# Side-chain edits in a minibinder against an Anguilliformes actinoporin

The target is an actinoporin from Anguilliformes.

Target sequence: MPGTAIASAVIAGTTASIHGGTLLNAITKQSLNAASRSVSIYLSNRSSNILINPQVYTYSGNCFEPPQPTLPKGVAEISFGSTSASSSGAVGVMTYDITEDQRTSLVRLAIMFSVPYNYNNYENWFALGLFDPYQACDESLYDMMYNKDGTFERGKAVGTEIRFQSGKFTLKGTMSPVAKAEMKVEFWDD

Starting binder: MKLIKTVYDLDGKPVLWVYKDDNGRLYARDENGSVLQVVEEIVLWFINFYLKKGYTIVDADELQ

All structures and outcomes here are computed predictions, and no binding has been measured.

## D30P/F46Q

The call for D30P/F46Q is much worse predicted binding than the start, which remains the best design so far. Binder D30 originally hydrogen-bonds to the backbone of target L71, while binder F46 rests against target I50, P69, T70 and L71. Proline cannot form that side-chain bond, and glutamine brings a polar amide to a largely nonpolar patch. Either could be responsible, but the design cannot be placed reliably on the target.

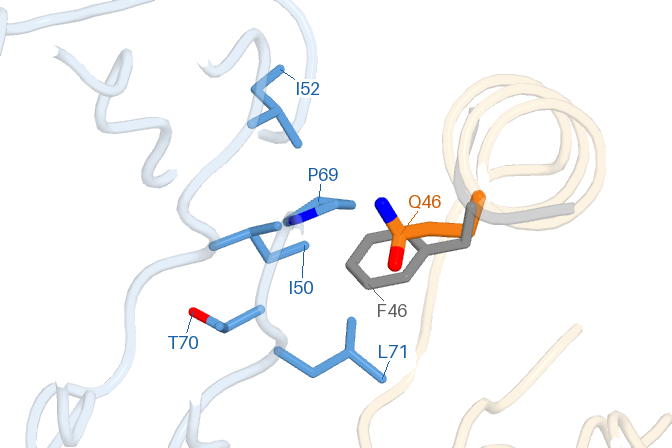
F46Q overlaid on the earlier pose, with the old side chain gray, the new one orange, and target I50, I52, P69, T70 and L71 blue. Each close-up shows one of several predicted models, with close polar atoms joined by dashes; the discussion ignores those that don't recur across predictions.

## D30E/F46L/K53N

D30E/F46L/K53N is flagged for a steep fall in predicted affinity. Glutamate lengthens the acid beside target L71, leucine removes the ring facing target I50 and P69, and asparagine gives up the salt bridge to target E65. No dependable pose emerges, and the three effects cannot be separated.

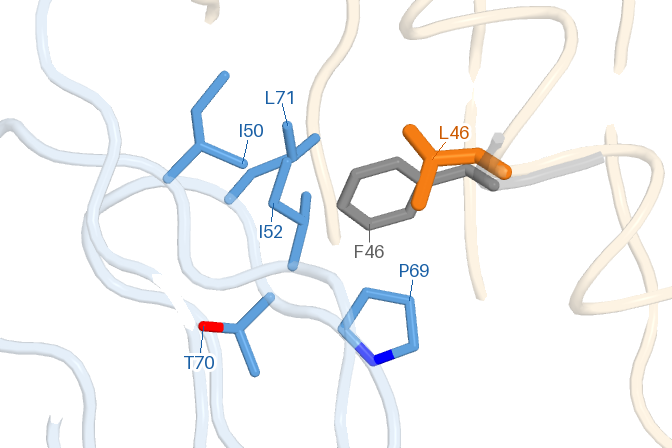
F46L on the earlier pose, beside target I50, P69, T70 and L71.

## D30W/V39N/W45Y

The binder bearing D30W/V39N/W45Y is predicted to stick far less well than the start. Binder W45 covers target I52, N53 and P69, a surface that tyrosine may span less fully. Tryptophan at binder position 30 could crowd target L71. Binder V39 bonds to target Q102 through its backbone, which asparagine could in principle also do, but the new contacts are uncertain.

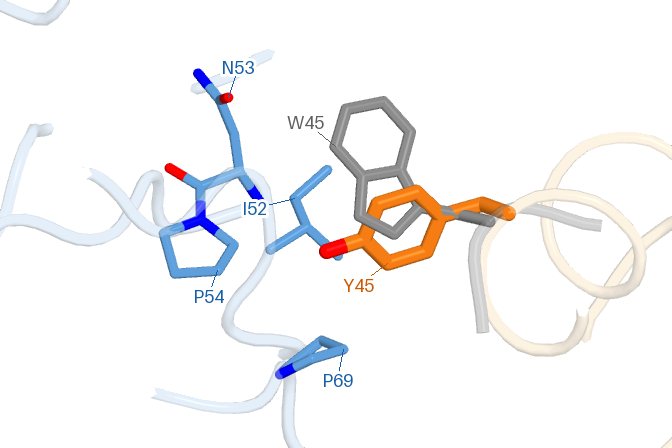
W45Y on the earlier pose, near target I52, N53, P54 and P69.

## L10V/F46R/Q64M

One would expect L10V/F46R/Q64M to bind much more weakly than the start. Before the edits, binder L10 touches target G21 and L24, and binder Q64 has no lasting partner. Placing a charged arginine where binder F46 meets target I50 and L71 is a plausible cost, although the edit is not isolated and the modelled placement is doubtful.

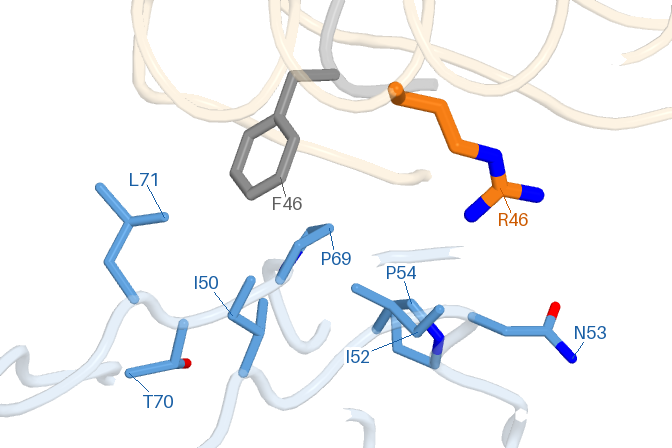
F46R with target I50, I52, P69, T70 and L71.

## I42H/T56N

For I42H/T56N, the predicted effect on binding is strongly unfavorable. I42, in the binder's helix, sits against target I50 and Q102, whereas binder T56 only grazes target S17. The complex is too uncertain to show new contacts, but a polar imidazole probably suits target I50 less well than a branched hydrocarbon does.

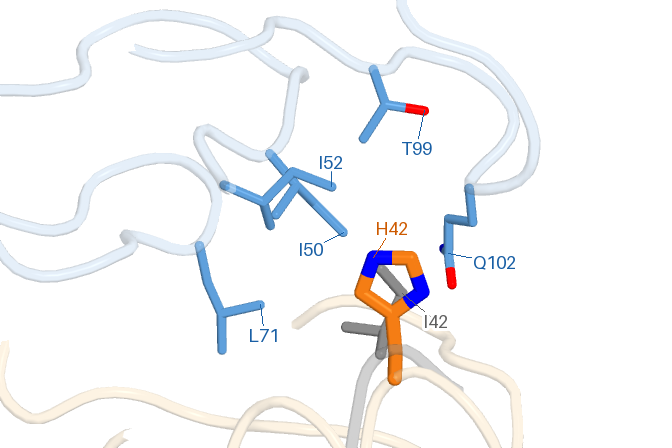
I42H on the earlier pose, among target I50, I52, L71, T99 and Q102.

## D11N/R29F

The call for D11N/R29F is far worse predicted binding than the start. Binder D11 hydrogen-bonds from a loop to target N25, and a neutral amide may weaken that link. Binder R29 lies on a strand and just brushes target L71. Both edits remove a charge, and without a trustworthy pose the cause stays open.

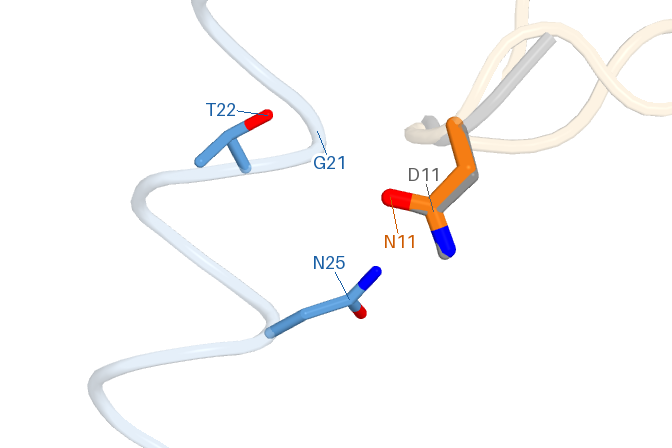
D11N on the earlier pose, next to target G21, T22 and N25.

## D30Y/I42S/E62T

D30Y/I42S/E62T is flagged for sharply lower predicted affinity. Tyrosine replaces the short acid bonded to target L71, serine removes most of the nonpolar bulk facing target I50, and threonine shortens a loop residue touching target I6. Crowding and lost packing are both possible, but the binder finds no clear placement.

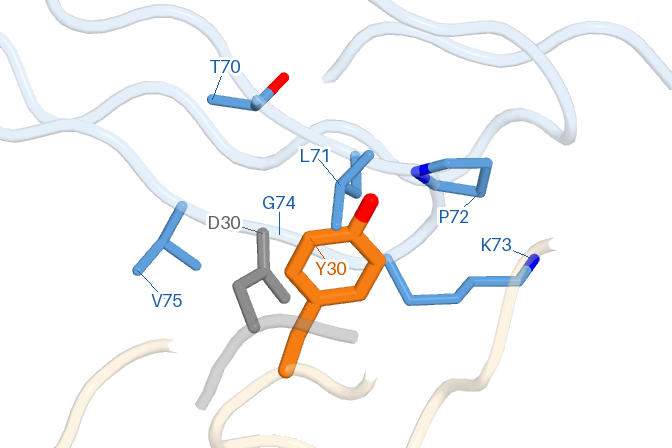
D30Y on the earlier pose, along target T70 to V75.

## G33N/Q37L

The binder bearing G33N/Q37L is predicted to hold the target far less well than the start. Binder G33 skims target P72 and K73, and binder Q37 bonds through its backbone to target Q102. These contacts do not explain the loss, and the new pose is unreliable. One possibility is that the loop needs a backbone shape that glycine adopts more easily.

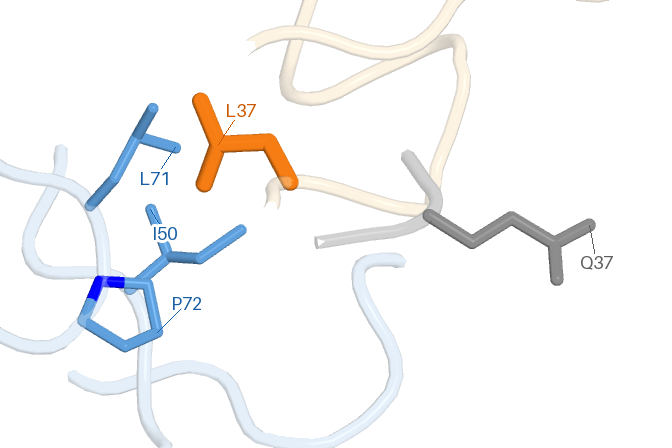
Q37L on the earlier pose, with target I50, L71 and P72.

## D9L/F49R/K53R

One would expect D9L/F49R/K53R to bind more weakly than the start, still the best design so far. Binder D9 has no consistent contact, binder F49 lies against target Q68 and P69, and binder K53 pairs with target E65. Arginine preserves the charge at position 53 but may be a poorer partner for the target's proline at binder position 49. The new arrangement is too uncertain to confirm this.

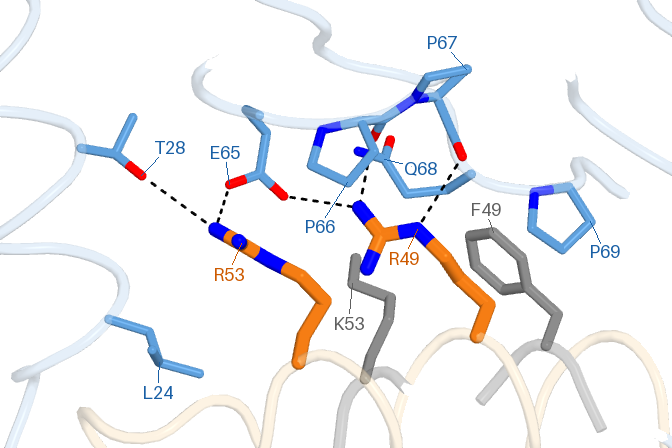
F49R and K53R with target L24, T28 and E65 to P69.

## R29W/F49S

For R29W/F49S, the predicted effect on binding is favorable, and both edits carry forward into the best design so far. Binder W29, like the arginine before it, only brushes target L71. Binder S49 keeps contact with target P69 but no longer reaches Q68.

Elsewhere, binder Y50 now meets target Q68, binder K53 hydrogen-bonds to the backbone of target P66, and binder L10 touches target N25. Removing the phenyl ring may let neighboring helix residues settle against the target, although neither edit is tested alone.

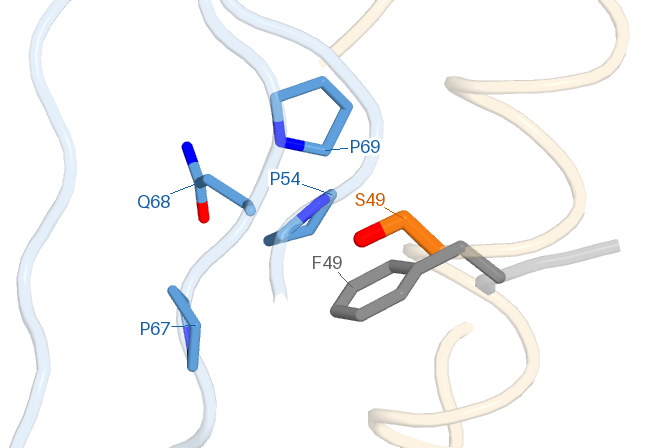
F49S beside target P54, P67, Q68 and P69.

## D11N/L36K/Y55L

The call for D11N/L36K/Y55L is much worse predicted binding than the R29W/F49S design. Binder L36 nestles against target I50 and P72, nonpolar partners that would offer little to a lysine's charge. D11N again alters the hydrogen-bond partner of target N25, while binder Y55 has only a glancing contact with target E65 to lose. No credible pose distinguishes these explanations.

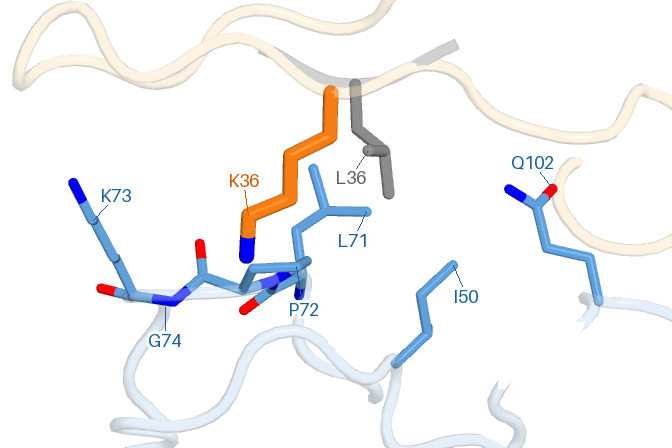
L36K on the earlier pose, near target I50, L71, P72 and Q102.

## A28L/S34E/S49H

A28L/S34E/S49H is flagged for higher predicted affinity and becomes the best design so far, with W29 retained. Binder L28 touches target L71 as alanine does, but offers more nonpolar surface. Binder H49 reaches target Q68 as well as P69, and its small, polar ring may suit that pairing of amide and proline. Binder E34 gives up the serine's faint contacts with target L71, P72 and K73.

The binder also shifts. Its L10 leaves target L24, its D11 loses the bond to target N25, and its V39 no longer presses against target Q102, though the backbone bond remains. The net gain belongs to the three edits together.

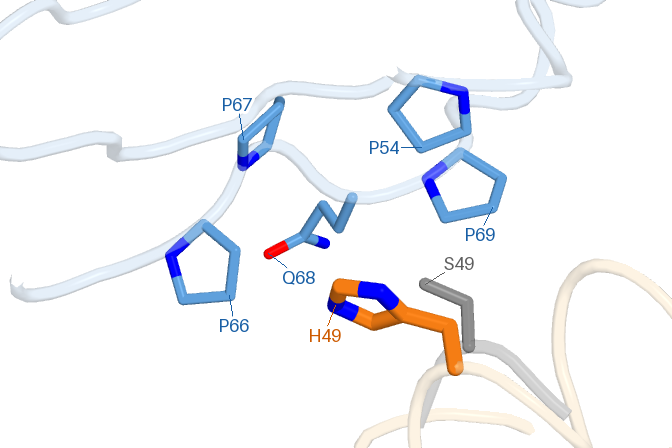
S49H with target P54 and P66 to P69.

## G12Q/F46M

The binder bearing G12Q/F46M is predicted to stick far less well than the best design so far. Methionine is nonpolar, but its flexible chain may not replace a flat ring against target I50, P69, T70 and L71. Binder G12 makes no stable contact, yet replacing it could distort its loop. The new contacts are unresolved.

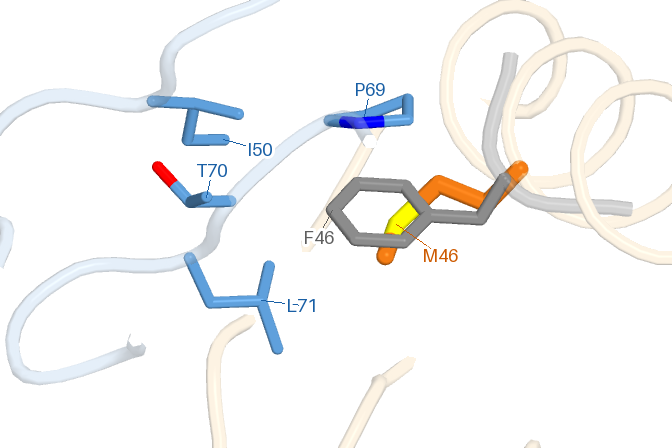
F46M on the earlier pose, facing target I50, P69, T70 and L71.

## M1R/N32D

One would expect M1R/N32D to bind much more weakly than the best design so far. The binder's first residue loses a slight touch with target M1, and binder position 32 moves from target G74 to V75. The pose shifts, returning binder L10 to target L24. These modest contact changes do not account for so large a drop.

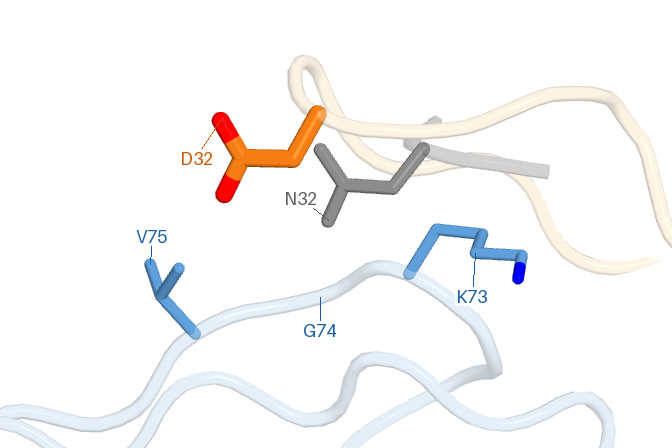
N32D beside target K73, G74 and V75.

## D30P/L36Y/Y50I

For D30P/L36Y/Y50I, the predicted effect on binding is strongly unfavorable, and the edits are not kept. Binder P30 still touches target L71. Binder Y36 retains target I50 and P72, adds L71, and hydrogen-bonds to the backbone of target S48. At binder position 50, however, isoleucine loses the tyrosine's hydrogen bond to target Q68 and finds no regular partner.

In the shifted pose, binder V39 regains its packing against target Q102, while binder F46 parts from target I50. The losses along the helix may outweigh the added loop contacts.

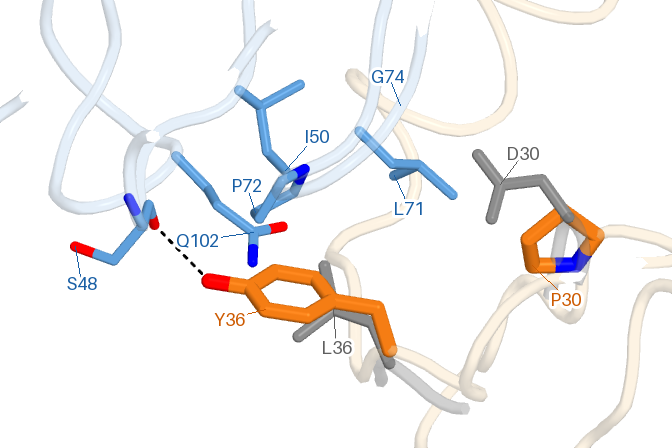
L36Y and D30P with target S48, I50, L71, P72, G74 and Q102.

## The overall best design and what the predictions favor

The overall best design carries A28L/R29W/S34E/F49H relative to the start and is predicted to bind far better than it.

Final sequence: MKLIKTVYDLDGKPVLWVYKDDNGRLYLWDENGEVLQVVEEIVLWFINHYLKKGYTIVDADELQ

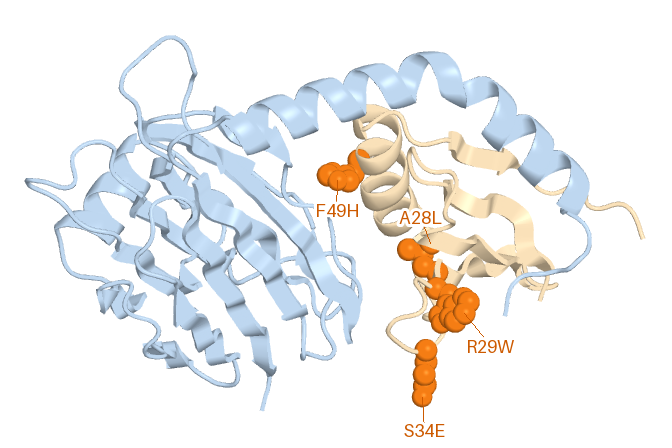
The final complex, with the target pale blue, the binder pale orange, and side chains that differ from the start as orange spheres.

The predictions favor nonpolar cover over target I50, I52, P69, L71 and P72. The binder supplies it with aliphatic L28, L36 and I42 and aromatic W45 and F46. Around this core, binder H49 lays a polar ring against target Q68 and P69, binder Y50 hydrogen-bonds to target Q68, and the positive charge of binder K53 pairs with target E65. The binder's loop holds target Q102 through the backbone of Q37 and V39, so its shape probably matters.

Because every design combines edits, the cautions about single positions are inferences. Every design that replaces binder D30, L36, I42 or F46 fares far worse, even when the replacement is chemically similar. The predictions thus favor keeping a short acid at binder position 30 and phenylalanine at 46, and avoiding polar or charged side chains at 36, 42 and 46.